Antibody Fv variants against a Eubacteriales helix-turn-helix protein

Target, a DNA-binding helix-turn-helix protein: MGVKNRLKEIRMREFMKNSSEFANFIGISLSTYSQIESNKQQGNIETILKISTALNRKVEDIWYLED

Starting Fv: VH: EVQLEESGGGLVTPGGSLRLSCAASGYSIKGSFLSWVRQTPEKRLEWVAFINYDGSKKSYPDTVKGRFTISRDDAKNTLYLQMSSLQSEDTAMYYCTREHDFSFDYWGRGTTLTVSS VL: QAVVTQESALTTSPGETVTLTCRSSTGAVTDDHMPNWVQEKPDHLFTGLIGATNKRLAGVPVRFSGSLIGGKAALTITGAQTEDEAIYFCALLYNGRWVFGGGTKLTVL

Predicted starting complex, target first:
């Protein structure tokens, strides 16, 4: 069981931004955003809520559990 | 068992309007990214509209922007394409398709639009 | 203004391996173009085969595979069958916009 996310699909299909533009839009560093998007690290709760708020999306509409 | 069924195509004169429908069965469109793709008489495929999972984001190529509007009704499990100011270049077979994880995984059988004098 | 180019036609025989290619006018095709392969059979029957370069879609036979070769997206059919005779389109994603190639007609004789 692991956490997955839809950030890449949202970024590319909905916002049409590269990673740098999207991280800037959200207000977090490119390094932090890139690691979260690629699922190499999970964000802390502050970062998760910052992303959710910037995208105007519920956390569960972005992150999910995959079995 | 997933099926997408387009309808509403027909013959329209230039400048006219028409709405296409795409009814889904075998799955709920709620939560899906959806697109319209058309095939011209020259057999070229062109992407013409995208809608995200709740309809809050839509996009179009410049060739149809301002003339075409994609919409969804998740309660009716149906995708729409409202077309106006139709031109002869809009003559095509129109397909609805689901985009999942950057893949066109479900396709309808298409409905034909002919724009002719 | 990207143009996506495919071979117009290819011929193969049952049991042979054939590779279709998909080239971008803007430069090398990468994973960020999200290469898709879609099959068209008579009459207007479209089936998704591959997305995101190499992800085989559900129900697609394992003889179909996707890759990047020499700066192009590639669809390889390993052990072609007569039912694989079809038109194959690729699509590449550019700044949130899909651009399709002109299609390759594959004949299996």
């Amino acid at each position: 069981m692991g956490v997955k996310n839809r950030l890449k699909e949202i970024r590319m299909r909905e916002f049409m931004k590269n990673s740098s533009e999207f991280a800037n839009f959200i207000g977090i560093s490119l390094s932090t955003y890139s690691q979260i998007e690629s699922n190499k690290q999970q964000g802390n709760i502050e970062t998760i809520l910052k992303i959710s708020t910037a995208l105007n999306r519920k956390v569960e509409d972005i992150w999910y559990l995959e079995d | 068992e997933v099926q997408l069924e387009e309808s509403g195509g027909g013959l329209v004169t230039p400048g006219g309007s028409l709405r296409l429908s795409c009814a889904a069965s075998g799955y709920s469109i709620k939560g899906s990214f959806l697109s319209w793709v058309r095939q011209t008489p020259e057999k070229r495929l062109e992407w013409v509209a995208f809608i995200n999972y709740d309809g809050s984001k839509k996009s179009y190529p410049d060739t149809v922007k301002g003339r075409f509007t994609i919409s969804r009704d998740d309660a009716k499990n149906t995708l729409y394409l409202q077309m106006s100011s139709l031109q002869s270049e809009d003559t095509a077979m129109y397909y609805c398709t689901r985009e999942h994880d950057f893949s066109f995984d479900y396709w309808g059988r298409g409905t034909t639009l002919t724009v002719s004098s | 203004q990207a143009v996506v180019t495919q071979e117009s036609a290819l011929t193969t025989s049952p049991g042979e391996t054939v590779t279709l290619t998909c080239r971008s006018s803007t430069g090398a095709v990468t994973d960020d173009h999200m290469p898709n392969w879609v099959q068209e059979k008579p009459d207007h029957l479209f089936t998704g085969l591959i997305g995101a370069t190499n992800k085989r879609l559900a129900g697609v036979p394992v003889r179909f595979s996707g890759s990047l070769i020499g700066g192009k997206a590639a669809l390889t059919i390993t052990g072609a069958q007569t039912e694989d005779e079809a038109i194959y389109f690729c699509a590449l994603l550019y700044n949130g916009r899909w651009v399709f190639g002109g299609g390759t007609k594959l004949t299996v004789l």

The site centred on a target helix carrying Lys8, Glu9, Met12, Arg13 and Glu14, with Arg6 and Arg57 in nearby loops. Arg13 formed a salt bridge with H:Glu99 and was surrounded by hydrophobic binder side chains. Binder residues carry H: (heavy) or L: (light), target residues have no prefix, and numbering is sequential along each chain. All structures and binding changes came from computation, not from experiment.

1. H:F50W enlarged a CDR-H2 ring that rested against Arg13. Under this substitution, predicted binding was essentially unaffected, and the starting design remained the running best. The tryptophan still met Arg13. H:Tyr53 gained contact with Arg6 and L:Asn95 with Met16, while H:Phe33 and H:Asn52 lost Glu14, so gains and losses may have cancelled.

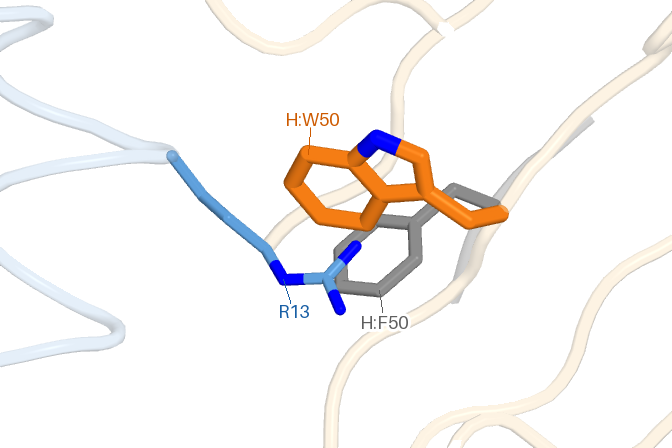
H:F50W beside Arg13, with the old binder laid onto the new pose, the old side chain gray, the new one orange and target residues blue. Throughout, dashed lines are the polar contacts of just the one model drawn; the text follows the consensus of the predictions, so the two can differ.

2. H:F33Y/F102Y added hydroxyls to two rings: H:Phe33 in CDR-H1 touched Glu9, Arg13 and Glu14, and H:Phe102 in CDR-H3 touched Lys8, Glu9, Met12 and Arg13. The bottom line was little change in predicted binding, and neither was kept. H:Tyr33 added a hydrogen bond to Glu14, while H:Tyr102 hydrogen-bonded to Glu9 but left Met12 and Arg13. The new bonds perhaps only made up for the lost packing.

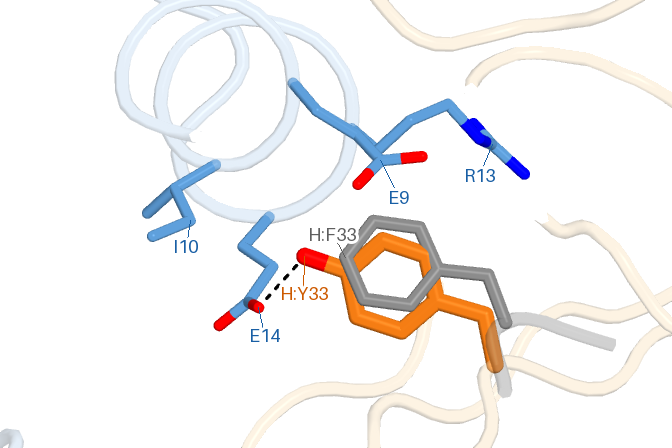
H:F33Y with Glu9, Ile10, Arg13 and Glu14.

3. H:S56Y/L:M34Y replaced a CDR-H2 serine that grazed Arg57 and a CDR-L1 methionine lying against Lys8 and Met12. Predicted affinity moved sharply downward, and the pair was dropped. H:Tyr56 only brushed Asn56. L:Tyr34 kept the methionine's contacts and hydrogen-bonded to Lys8, but H:Phe102 lost Arg13. The added bulk may have disturbed packing, though neither substitution was tested alone.

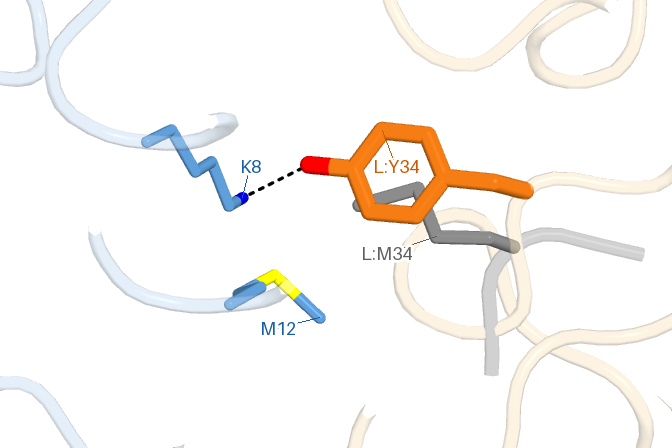
L:M34Y with Lys8 and Met12.

4. H:K57Y replaced a CDR-H2 lysine that lay along Glu14 and Phe15. This variant was predicted to be a stronger binder than the running best and took its place. The tyrosine leaned on Arg13 and Glu14 and hydrogen-bonded to the Arg13 backbone. H:Tyr53 traded its packing against Arg57 for Arg6, and H:Phe33 lost Arg13 and Glu14. A rigid ring plausibly covered this end of the helix better than a flexible lysine.

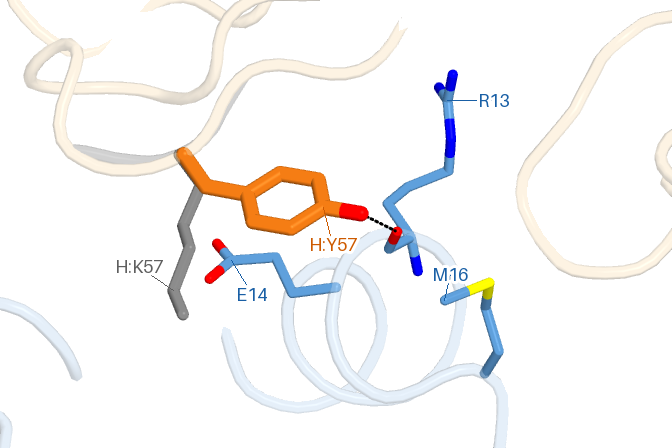
H:K57Y with Arg13, Glu14 and Met16, the old binder laid onto the new pose.

5. H:D54N neutralized a CDR-H2 aspartate that sat near the target's Asp61. Under this substitution, modelled binding was better, and it was carried forward. The asparagine made only glancing contact with Asp61. The gain probably came from removing repulsion between two carboxylates while keeping the side chain's size.

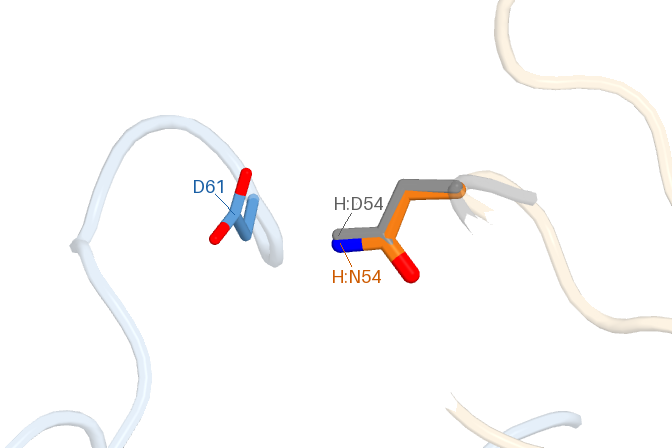
H:D54N with Asp61.

6. L:L93Q put an amide in place of the CDR-L3 leucine resting against Arg13. The bottom line was much poorer predicted binding, so leucine stayed. Glutamine still touched Arg13, and H:Asn52 lost its packing against Glu14. These small changes hardly explain so large a drop, but a polar group may be costly to bury here.

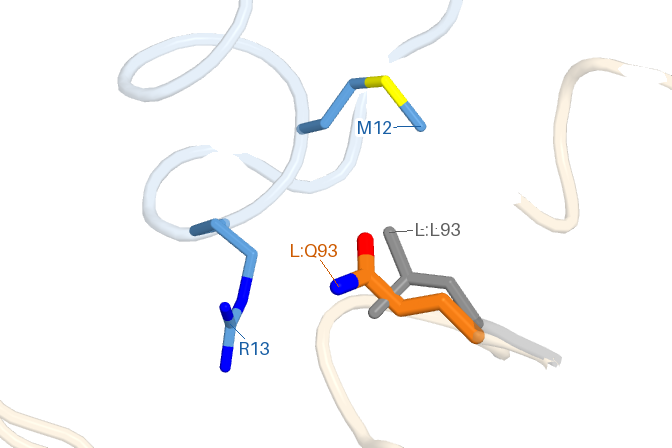
L:L93Q with Met12 and Arg13.

7. H:F50N exchanged the ring against Arg13 for a small polar side chain. Computed affinity moved downward, and the variant was set aside. Asparagine scarcely reached Arg13. H:Phe33 and H:Glu99 closed in on the arginine, but H:Asn52 lost packing with Glu14 and H:Tyr53 with Ile10. The neighbours apparently could not replace the ring's broad face.

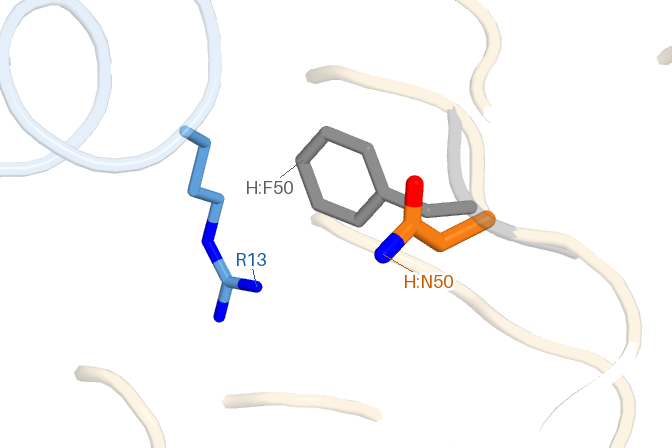
H:F50N with Arg13.

8. H:Y57F removed the hydroxyl from the tyrosine that touched Glu14 and hydrogen-bonded to the Arg13 backbone. This variant was predicted to bind about as well as the running best, which kept its tyrosine. Phenylalanine held the Glu14 contact without the hydrogen bond, suggesting that the ring had supplied most of the benefit in variant 4.

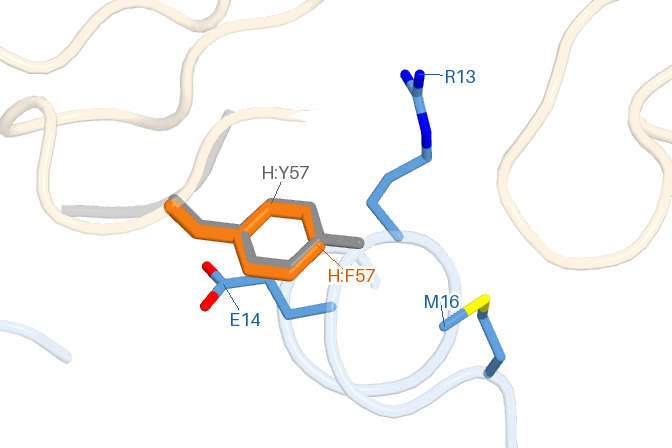
H:Y57F with Arg13, Glu14 and Met16.

9. H:F50W again enlarged the ring against Arg13, now alongside H:Asn54 and H:Tyr57. Under this substitution, predicted binding was worse, and phenylalanine stayed. Tryptophan still met Arg13, but the H:Tyr57 hydrogen bond shifted to the Glu14 backbone, and H:Phe33 moved from Arg6 to Arg13. A ring tolerated in variant 1 may have become too large once tyrosine occupied H:57.

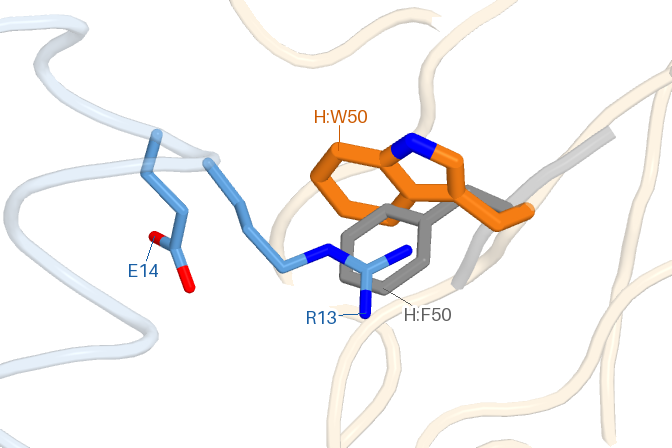
H:F50W with Arg13 and Glu14.

10. L:L93E placed an acid where leucine lay against Arg13. The bottom line was a large loss of predicted binding, and it was not kept. The glutamate did form a salt bridge with Arg13, while H:Tyr57 lost its bond to that residue's backbone. Together with variant 6, this suggested that the position needed a nonpolar side chain, and that ion pairing did not repay the cost of burying a charge.

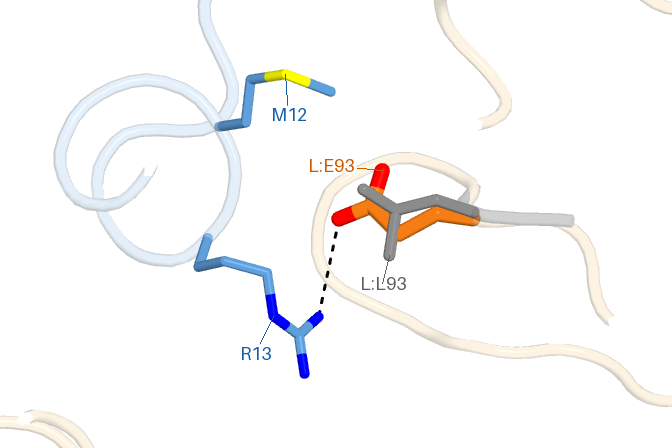
L:L93E with Met12 and Arg13.

11. H:F50H/L:G96R changed the ring against Arg13 and the CDR-L3 glycine whose backbone hydrogen-bonded to that arginine. Modelled affinity moved far downward, and both were discarded. Histidine kept contact with Arg13, but L:Arg96 lost the backbone bond and lay against Met16. H:Tyr53 also lost Ile10 and traded its hydrogen bond to Arg57 for one to the Asp61 backbone. A more polar ring, the loss of glycine's flexibility, or both could have been responsible.

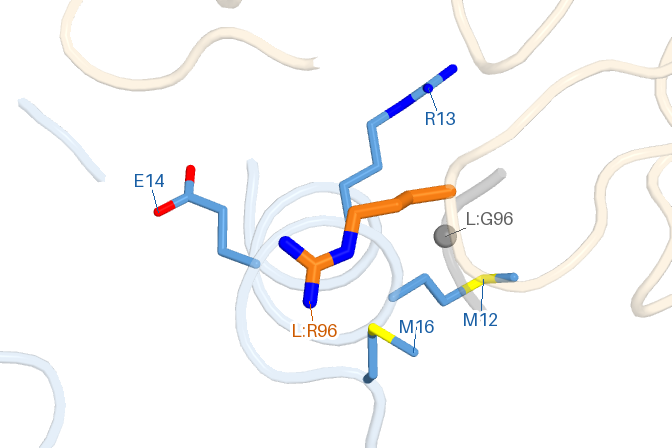
L:G96R with Met12, Arg13, Glu14 and Met16.

12. H:D101E/F102L altered adjacent CDR-H3 residues: an aspartate near the similarly charged Glu9, and the ring spanning Lys8, Glu9, Met12 and Arg13. This variant was predicted to be a stronger binder than the running best and replaced it. H:Glu101 formed a salt bridge with Lys4, on a target strand, and a backbone hydrogen bond to Glu9. H:Leu102 kept the ring's contacts. Elsewhere, L:Leu93 gained Met12 and the H:Gly31 backbone bonded to Arg6, while H:Tyr57 lost its hydrogen bond. The longer acid may have turned repulsion into attraction, but the two substitutions were not separated.

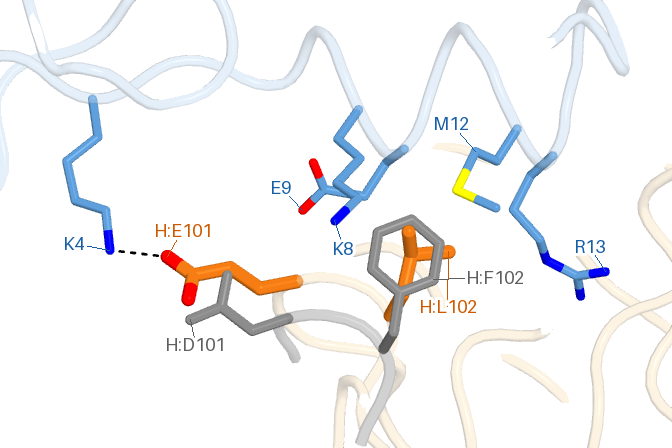
H:D101E/F102L with Lys4, Lys8, Glu9, Met12 and Arg13.

13. H:G31R/Y57A replaced the CDR-H1 glycine bonded through its backbone to Arg6 and the tyrosine against Glu14. Under this pair, predicted binding was worse, and the running best stood. H:Arg31 lost the backbone bond and pressed its positive charge near Arg6, while H:Ala57 still touched Glu14. H:Ser35 gained a hydrogen bond to Arg13, and H:Leu102 lost Met12. Either charge repulsion or the missing ring could account for the decline.

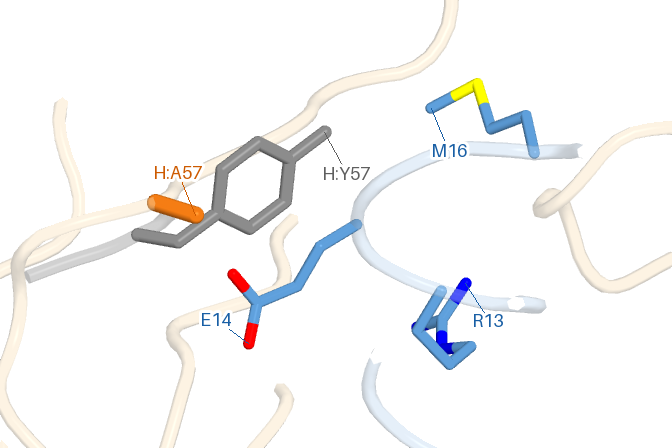
H:Y57A with Arg13, Glu14 and Met16.

14. H:L102I moved the branch point of the side chain touching Lys8, Glu9, Met12 and Arg13. The bottom line was about the same predicted binding, and leucine was retained. Isoleucine met the same residues, so hydrophobic coverage seemed to matter more here than exact shape.

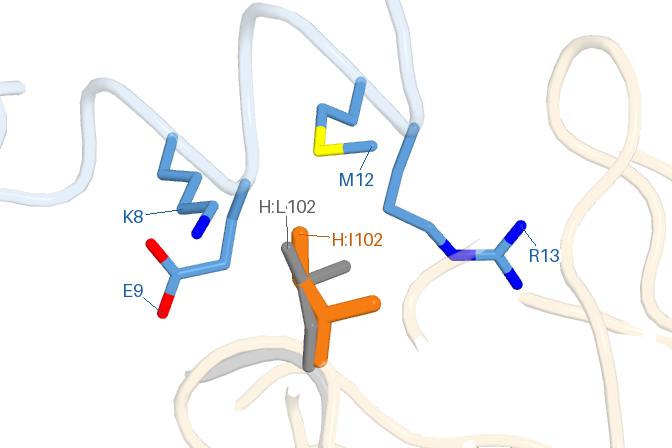
H:L102I with Lys8, Glu9, Met12 and Arg13.

15. H:N52R replaced the CDR-H2 asparagine that sat against Glu14 and hydrogen-bonded to it. Predicted affinity moved steeply downward, and asparagine stayed. The arginine formed a salt bridge with Glu14 but also approached Arg57, and H:Tyr53 gave up its hydrogen bond to Arg57 for one to the Asp61 backbone. Repulsion and extra bulk probably outweighed the new ion pair.

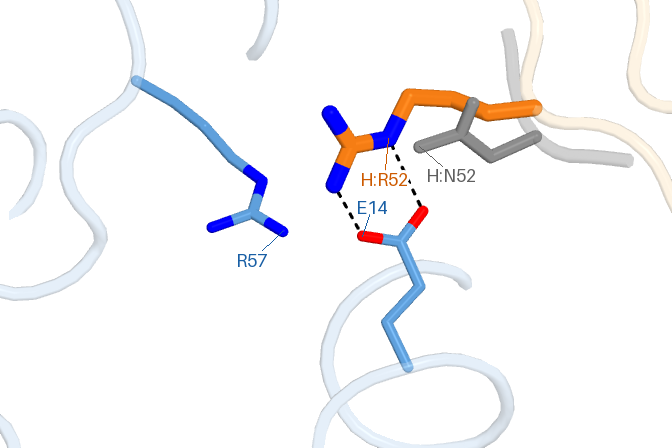
H:N52R with Glu14 and Arg57.

The best design overall was variant 12, carrying H:D54N/K57Y/D101E/F102L. It was predicted to bind far better than the starting Fv, with a confidently modelled interface.

Final Fv: VH: EVQLEESGGGLVTPGGSLRLSCAASGYSIKGSFLSWVRQTPEKRLEWVAFINYNGSYKSYPDTVKGRFTISRDDAKNTLYLQMSSLQSEDTAMYYCTREHELSFDYWGRGTTLTVSS VL: QAVVTQESALTTSPGETVTLTCRSSTGAVTDDHMPNWVQEKPDHLFTGLIGATNKRLAGVPVRFSGSLIGGKAALTITGAQTEDEAIYFCALLYNGRWVFGGGTKLTVL

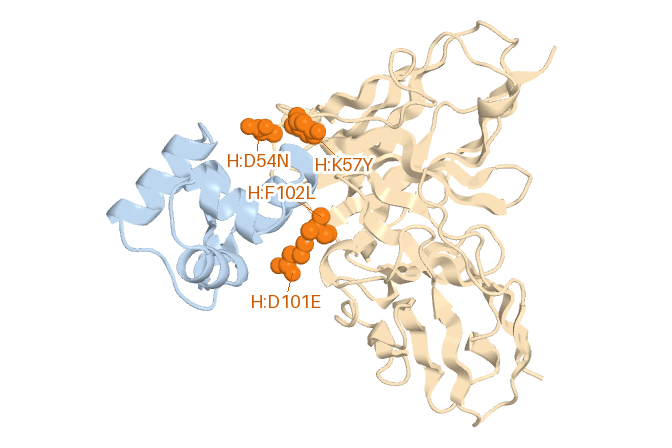
The whole final complex, with the target pale blue, the binder pale orange and side chains that differ from the start as orange spheres.

The predictions favored a binder that enclosed Arg13, with phenylalanine at H:50, leucine at L:93, the salt bridge from H:Glu99 and a backbone hydrogen bond from L:Gly96. Along the rest of the helix they favored a hydrophobic side chain at H:102 (leucine or isoleucine), an aromatic ring at H:57 with or without a hydroxyl, and a small neutral hydrogen-bonding partner for Glu14 at H:52. At the edges, the preferred design had a neutral amide at H:54 near Asp61 and an acid at H:101 long enough to reach Lys4. H:Gly31, H:Phe33 and H:Tyr53 held Arg6, and L:Met34 covered Lys8 and Met12.

The predictions argued against polar side chains at L:93, against asparagine or (alongside H:Tyr57) tryptophan at H:50, and against placing a charge near a target charge of the same sign. A new salt bridge was not enough to improve predicted binding when it displaced nonpolar packing or brought repulsion with it.